# A nanobody against an Asticcacaulis protein-tyrosine-phosphatase

An asparagine on a surface helix, ringed by the nanobody's CDR3 loop, marks this site on a protein-tyrosine-phosphatase from Asticcacaulis. All structures and binding effects described here are computed predictions, not laboratory results.

Target sequence: MSPRNILFLCSYNAGRAMVAKGILNAFASPDYRAFAAGDEPEPTPCPEALSVLARHLETVQGVRVKHWSVFTRLGAPKIDVVISLCNNAMGEICPVTLPGRPLTAHWNITDPSMATDAAARRAAFEQVYQELYARITDLIEIPLTKQGKKLEKTINAIGWLNARAA

Starting nanobody: QVQLQESGGGLVQPGGSLRLSCAASGSISRAVYVGWYRQAPGKQREQVATILPRGRLRYADSVKGRFTISRDNAKNTVYLQMNSLKPEDTAVYYCNARFLTGGLGAVDSWGQGTQVTVSS

Co-folded model of the target and the binder:
Amino acid sequence: MSPRNILFLCSYNAGRAMVAKGILNAFASPDYRAFAAGDEPEPTPCPEALSVLARHLETVQGVRVKHWSVFTRLGAPKIDVVISLCNNAMGEICPVTLPGRPLTAHWNITDPSMATDAAARRAAFEQVYQELYARITDLIEIPLTKQGKKLEKTINAIGWLNARAA
Amino acid sequence: QVQLQESGGGLVQPGGSLRLSCAASGSISRAVYVGWYRQAPGKQREQVATILPRGRLRYADSVKGRFTISRDNAKNTVYLQMNSLKPEDTAVYYCNARFLTGGLGAVDSWGQGTQVTVSS
């Protein structure tokens, strides 16, 4: 009866990870629970990530973004799957090692906070929401009986199949 | 926290019908989703039917066309209509509601379960 614990991770600004956490926790079954972390999270939550979530989920309040190392400490939730949102093709790297040998997947998502204009940032966060929504919808449809390398491969394939969501 | 209580389980012959009810002690309209799960002896708990955000419905393949989930927000109640029951549907059925916390975390409320037994 323990949920599958999924950590969404991105470097520097954890805005993408916050959006993914909000989507999974709002749409998945109780068999899933999402967490979010960053490499150097800001002291306050990313306001554009909160805004896009509020537009879609209606009841979203401010959150803290945690550094990924909190999940290595005694008493932390055991992470079963790490999904990196870092865009390796754009040179963004998420070099994280957690105890317990979680499965790992990469869902390359362009950092929406790189847009400097407010309207462009809002549009970029909306696009990130739509990309993550599609991938997370596919993720939660994977049979819970799928495990190990087959599960890891399937989760990675979701990132490939949904990279061009309109 | 919102407390959930199932009712309507029992013994039924194959092909029969049951309607499960899940009464909530507080407002269930703030739940991001509500659903029914089941667990047969020696098996993992499985999703049966869920009402997701924006009213989207999700059913397990094994129950599609036979089971219908619905909710009545005025009565704070979630229902599972189960038709054409099979022995394979024998399980303890649990009601669940998930709420988001202020940190985008998830808090789940579970009922105690109601037994459904399908046998001749």

Residues are numbered sequentially along each chain, without an antibody numbering scheme. The asparagine is the target's Asn25. Initially, CDR1 and CDR2 lie against the target stretch from Ala26 to Pro30, and framework residues also touch Pro30. Each variant is built on and compared with the incumbent, the best design so far. Mutations are always in the nanobody.

## 1. R98F

Arg98 in CDR3 hydrogen-bonds to the backbone of target Asn25 and Tyr32, close to the like-charged target Arg33. Phenylalanine is predicted to weaken binding greatly. No reliable pose emerges. Losing the hydrogen-bond donors probably costs more than relieving any charge repulsion gains.

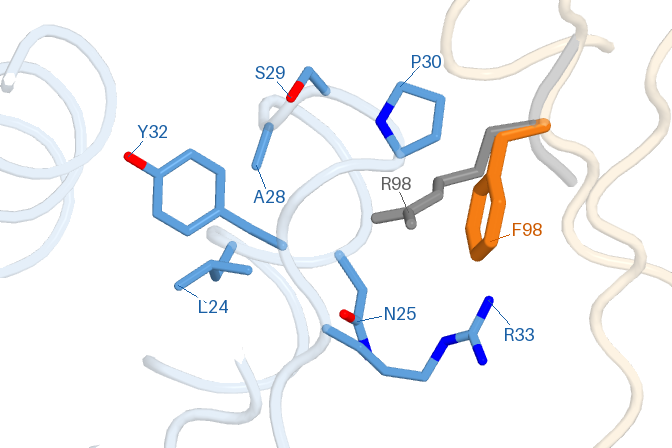
R98F laid onto the earlier pose near target Asn25, Tyr32 and Arg33, with the old side chain gray, the new one orange and target residues blue. Only one of the repeated predictions is pictured each time, with dashes for its possible hydrogen bonds; a bond that most other predictions lack is treated as absent in the text.

## 2. G105D

Gly105 in CDR3 only grazes target Lys21 and Asn25. Aspartate is predicted to stabilize the complex substantially, and this variant becomes the incumbent. Asp105 forms a salt bridge with Lys21, likely exploiting a charge that glycine could not pair with. Elsewhere, nanobody Arg58 gains a hydrogen bond to the backbone of target Phe27.

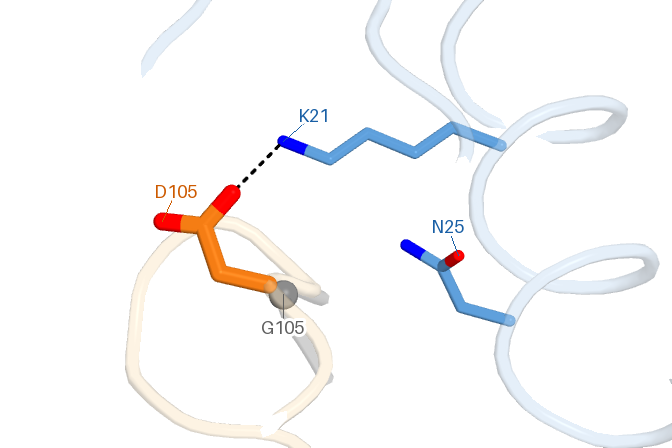
G105D beside target Lys21 and Asn25.

## 3. R30D/R98Y

Arg30 in CDR1 brushes target Thr59, while Arg98 bonds to the target backbone. Together the mutations are predicted to destabilize the complex severely. The variant has no dependable pose. The result resembles R98F, suggesting that an aromatic ring cannot replace this arginine, although R30D may contribute.

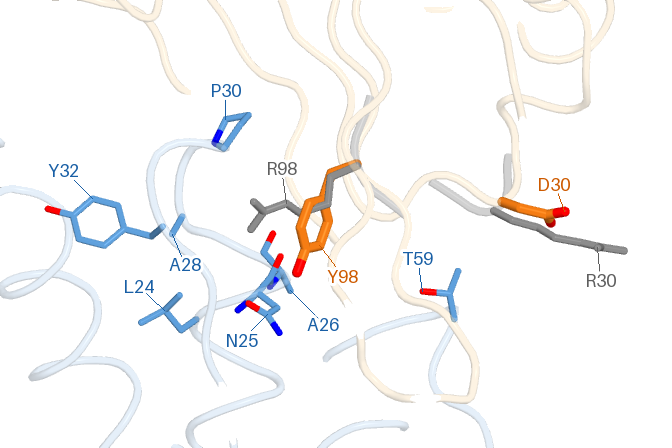
R30D/R98Y laid onto the earlier pose, with target Asn25, Tyr32 and Thr59.

## 4. L104V/D108E

In CDR3, Leu104 rests against target Lys21, Gly22, Val60 and Val63, and Asp108 touches target Pro30 and pairs with target Arg33. Predicted binding is much weaker. Val104 no longer reaches Val60, while Glu108 keeps the aspartate's contacts. Nanobody Tyr33 and Arg58 also lose hydrogen bonds to the target backbone, so the interface may have shifted, but neither mutation can be singled out.

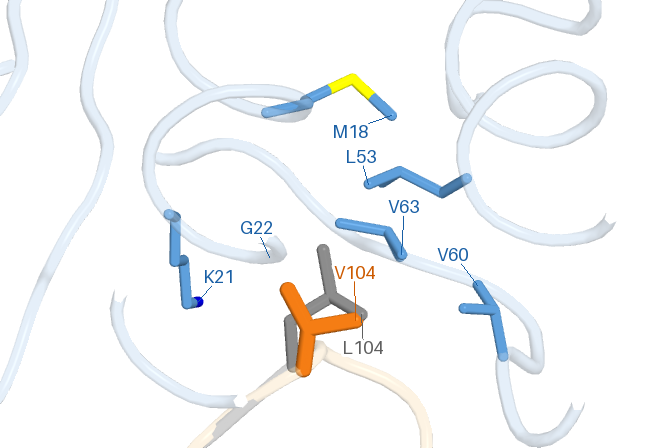
L104V among target Lys21, Gly22, Val60 and Val63.

## 5. A106G

Ala106 in CDR3 lies against target Asn25. Removing its methyl group is predicted to destabilize the complex sharply. Gly106 makes a backbone hydrogen bond to target Arg33 but gives up the Asn25 packing. That loss, along with glycine's greater flexibility, is the likely cost.

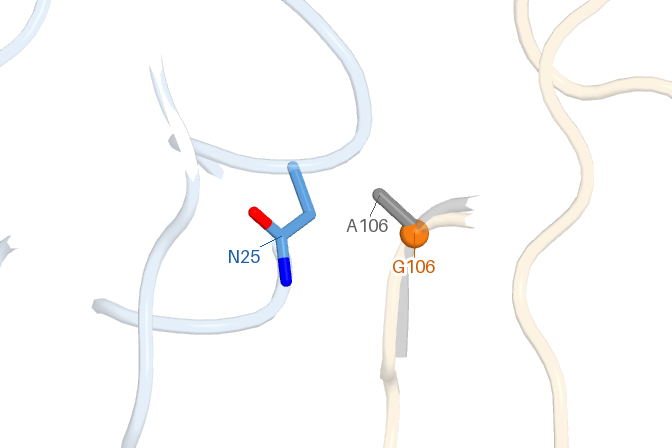
A106G next to target Asn25.

## 6. G102A/A106P

Gly102 in CDR3 skims target Gly62, and Ala106 contacts target Asn25. The pair is predicted to strengthen binding and is carried forward. Ala102 remains a glancing contact, whereas Pro106 packs against both Asn25 and target Arg33. Nanobody Asp105 gains a salt bridge to Arg33, though Arg98 loses its bond to target Tyr32. Both mutations restrict the backbone and may help hold the loop in shape.

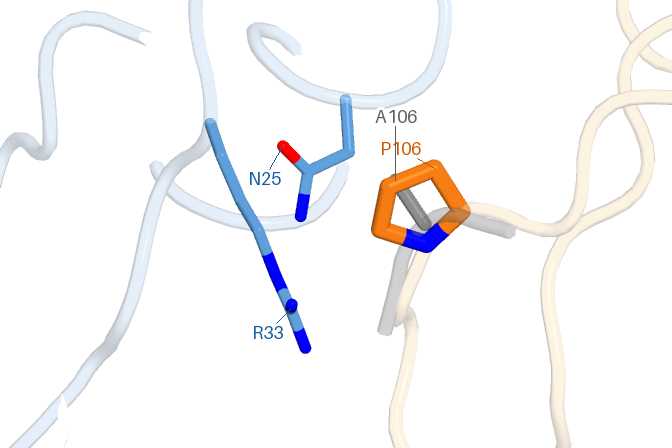
A106P with target Asn25 and Arg33.

## 7. Y33A

Tyr33 in CDR1 packs against target Ala26 and Ala28 and hydrogen-bonds to the Ala28 backbone. Alanine is predicted to leave binding essentially unchanged, and the incumbent stays. Ala33 hardly reaches Ala26, while nanobody Arg54 picks up a salt bridge with target Glu58. Either the ring contributes little or the new bridge compensates.

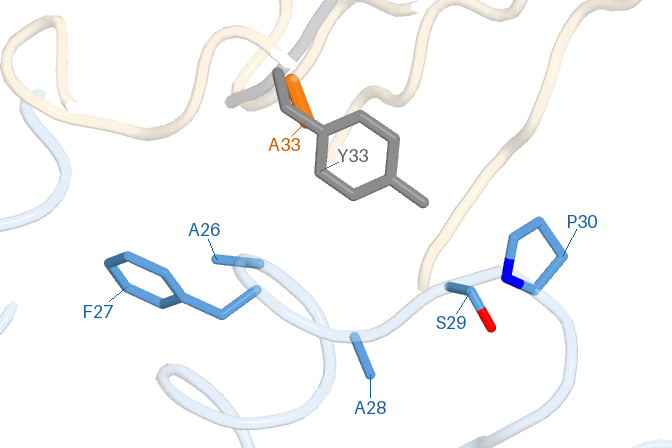
Y33A beside the target stretch from Ala26 to Pro30.

## 8. P53R/R58M

In CDR2, Pro53 sits against target Phe27 and Leu57, and Arg58 bonds to the Phe27 backbone. This combination is predicted to weaken binding. Arg53 keeps the packing and adds a hydrogen bond to the Leu57 backbone and a salt bridge with target Glu58, but Met58 makes no lasting contact. Losing the arginine's bond or the proline's rigidity may outweigh those additions.

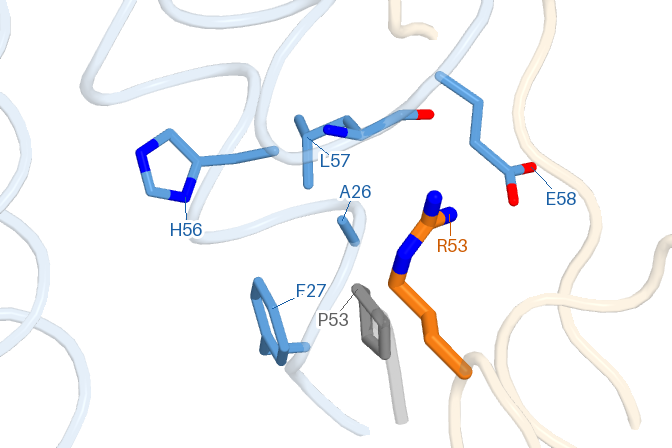
P53R near target Phe27, Leu57 and Glu58.

## 9. R58D/P106G

Arg58 bonds to the backbone of target Phe27, and Pro106 covers target Asn25 and Arg33. A large destabilization of the complex is predicted. Asp58 has no steady partner, Gly106 only grazes Asn25, and nanobody Tyr33 loses its bond to target Ala28. Given variant 5, the glycine could account for much of this, with the charge reversal possibly adding to it.

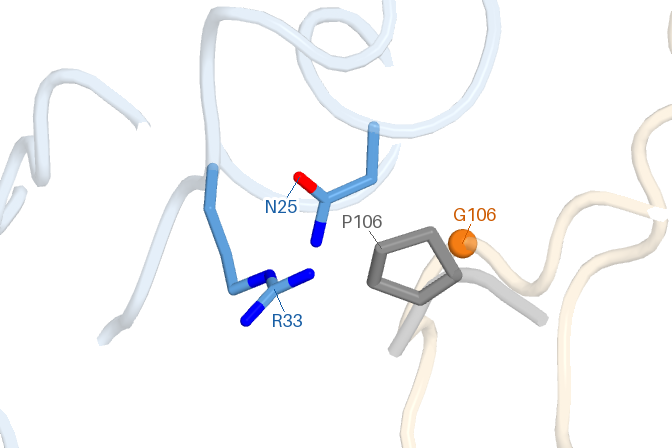
P106G with target Asn25 and Arg33.

## 10. Y33L/G103V

Tyr33 contacts target Ala26 and Ala28, while Gly103 in CDR3 makes a backbone hydrogen bond to target Lys21. The variant is predicted to weaken binding considerably. Leu33 packs against target Phe27 instead, and Val103 retains the Lys21 bond. Since Y33A is tolerated, losing the tyrosine seems an insufficient explanation. Valine may strain the loop, or leucine may suit its polar surroundings poorly.

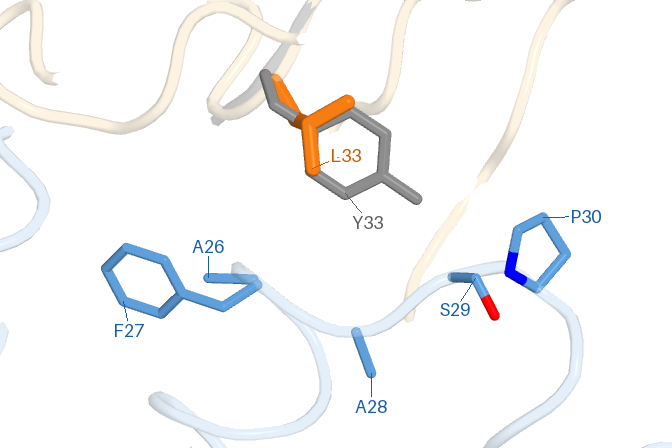
Y33L alongside target Ala26, Phe27 and Ala28.

## 11. R58Q/L100I

Arg58 donates a hydrogen bond to the backbone of target Phe27, and Leu100 in CDR3 leans on target Asn25. These mutations are predicted to destabilize the complex markedly. Ile100 keeps Asn25 and adds target Ala26, but Gln58 makes no sustained contact, and nanobody Tyr33 loses its bond to target Ala28. Glutamine may be too short to replace arginine, though the isoleucine could share responsibility.

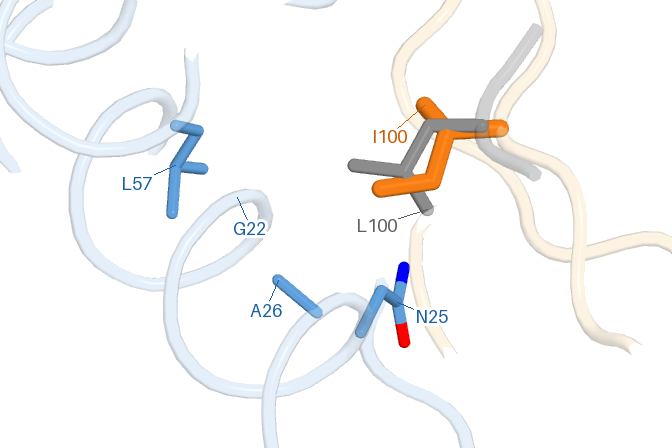
L100I near target Asn25 and Ala26.

## 12. L104S

Leu104 now packs against target Met18, Lys21, Gly22 and Val60, and its backbone bonds to target Asn25. With serine, predicted binding stays about level, so the incumbent is kept. Ser104 touches target Val63 and makes a backbone hydrogen bond to Lys21, while several contacts elsewhere change. The loop apparently finds a comparable arrangement without a large hydrophobic side chain here.

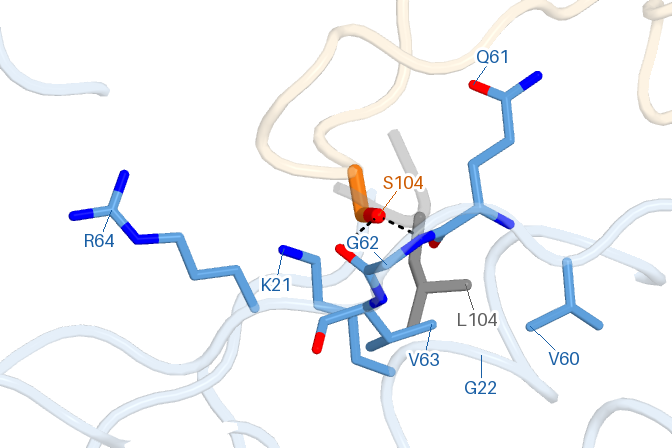
L104S with target Lys21, Gly22, Val60 and Val63.

## 13. P53M/A102L

Pro53 contacts target Phe27 and Leu57, and Ala102 lightly touches the target loop from Gln61 to Val63. The larger side chains are predicted to destabilize the complex. Met53 adds target Ala26 and Leu102 packs against Gln61, but nanobody Leu104 loses target Met18 and Lys21. Nanobody Arg58 trades its Phe27 bond for a salt bridge with target Glu141. The extra bulk may displace neighbouring contacts.

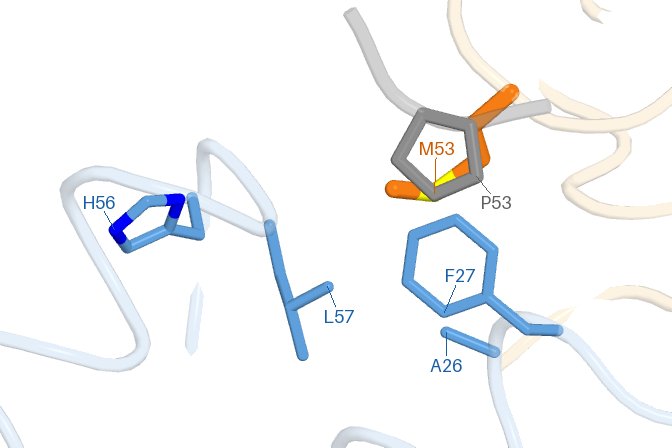
P53M against target Ala26, Phe27 and Leu57.

## 14. L104M

Leu104 occupies the patch formed by target Met18, Lys21, Gly22 and Val60. Methionine is predicted to weaken binding. It keeps Gly22, Val60 and the backbone bond to target Asn25, and it reaches target Val63 while losing Met18 and Lys21. Because serine is tolerated with less packing, these contacts alone do not explain the result.

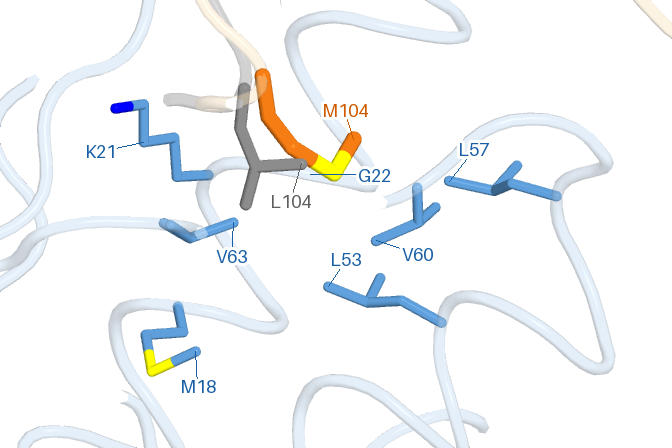
L104M among target Met18, Lys21, Gly22, Val60 and Val63.

## 15. A31G/Y33E

In CDR1, Ala31 has no persistent target contact, while Tyr33 engages target Ala26 and Ala28. The prediction is a severely destabilized complex. No trustworthy pose is found. Glutamate could be repelled by the target's backbone carbonyls, and glycine could loosen the loop, but their effects cannot be separated.

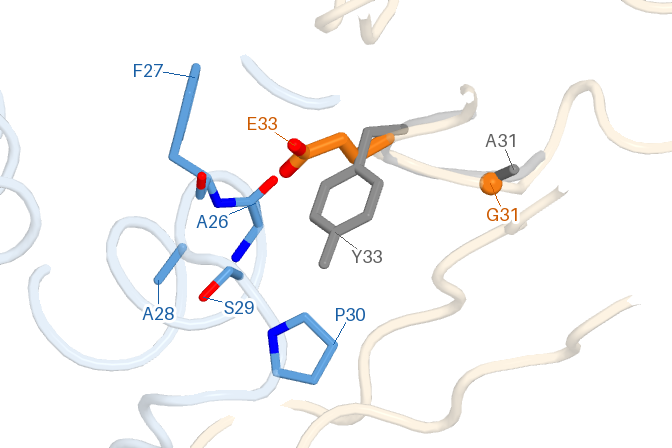
A31G/Y33E laid onto the earlier pose, beside target Ala26 through Pro30.

## 16. Y33Q/R54E

Tyr33 bonds to the backbone of target Ala28, and Arg54 in CDR2 bonds to the backbone of target Arg55 and rests on target His56. The variant is predicted to stabilize the complex and becomes the incumbent. Gln33 hydrogen-bonds to the backbone of target Ala26, Phe27 and Ala28, and Glu54 hydrogen-bonds to His56. Nanobody Arg58 adds a salt bridge with target Glu141. An amide, which both donates and accepts hydrogen bonds, plausibly suits this exposed backbone, though the gain belongs to the pair.

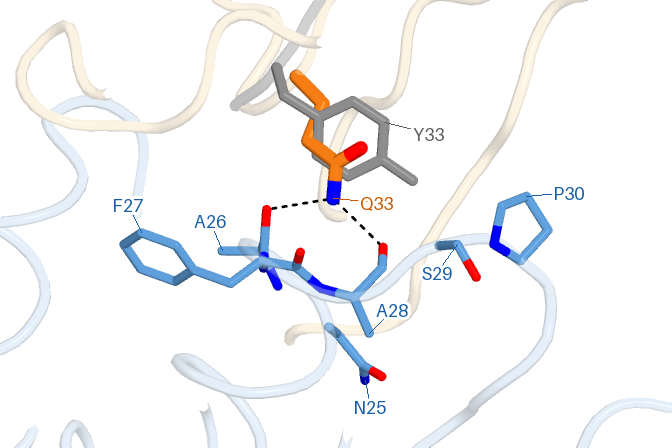
Y33Q beside target Ala26, Phe27 and Ala28.

## 17. R98S/G103A

Arg98 now bonds to the backbone of target Asn25 and Ala28, and the Gly103 backbone bonds to target Lys21. Replacing both is predicted to weaken binding drastically. Ser98 only brushes target Ser29, and nanobody Gln33 loses its bonds to target Phe27 and Ala28, while Ala103 keeps the Lys21 bond. Serine is probably too short to do the arginine's job, though a cost from alanine cannot be excluded.

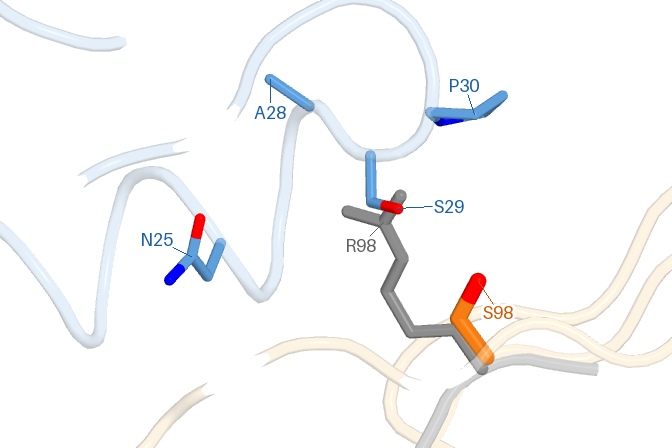
R98S near target Asn25, Ala28 and Ser29.

## 18. R58K

Arg58 links the backbone of target Phe27 with target Glu141. Lysine is predicted to make no appreciable difference to binding, and the incumbent stands. Lys58 keeps the salt bridge but drops the backbone bond, suggesting that a long, positive side chain is sufficient in this design.

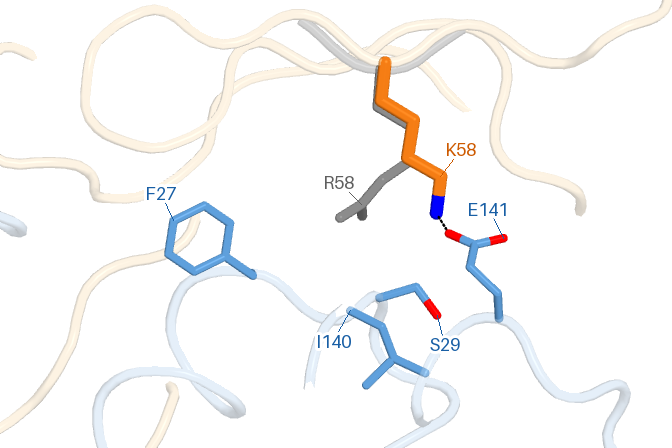
R58K with target Phe27 and Glu141.

## The final design

The best design overall is variant 16, which carries Y33Q/R54E/G102A/G105D/A106P. Its modelled interface is confident, and it is predicted to bind much more strongly than the starting nanobody.

Final nanobody: QVQLQESGGGLVQPGGSLRLSCAASGSISRAVQVGWYRQAPGKQREQVATILPEGRLRYADSVKGRFTISRDNAKNTVYLQMNSLKPEDTAVYYCNARFLTAGLDPVDSWGQGTQVTVSS

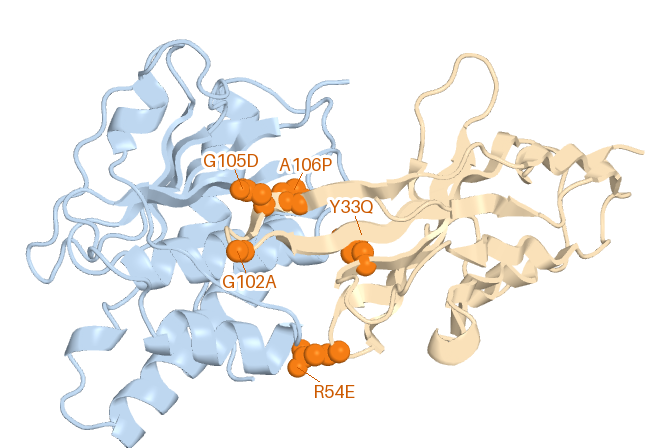
The final complex, with the target pale blue, the nanobody pale orange and side chains that differ from the start as orange spheres.

## What this target wants from a binder

The predictions favor a CDR3 fitted closely around target Asn25. Arg98 bonds to the target backbone there, and every variant replacing it fares far worse. Asp105, the clearest single gain, pairs with target Lys21 and later with target Arg33 too. Position 106 favors a compact side chain against Asn25, alanine or proline, and glycine should be avoided.

Leu104 covers the hydrophobic patch around target Met18 and Val60, although serine does about as well and methionine does worse. Gly103 is best left alone, with the caveat that its replacements appear only alongside other mutations.

Outside CDR3, the predictions favor polar partners: Gln33 for the target backbone from Ala26 to Ala28, together with Glu54 for target His56, and arginine or lysine at position 58 near target Glu141. Pro53 supplies compact packing against target Phe27 and Leu57. Variants that enlarge position 53 or remove the positive charge at 58 all lose ground, again only in pairs. Extra bulk or extra contacts alone do not ensure stronger predicted binding.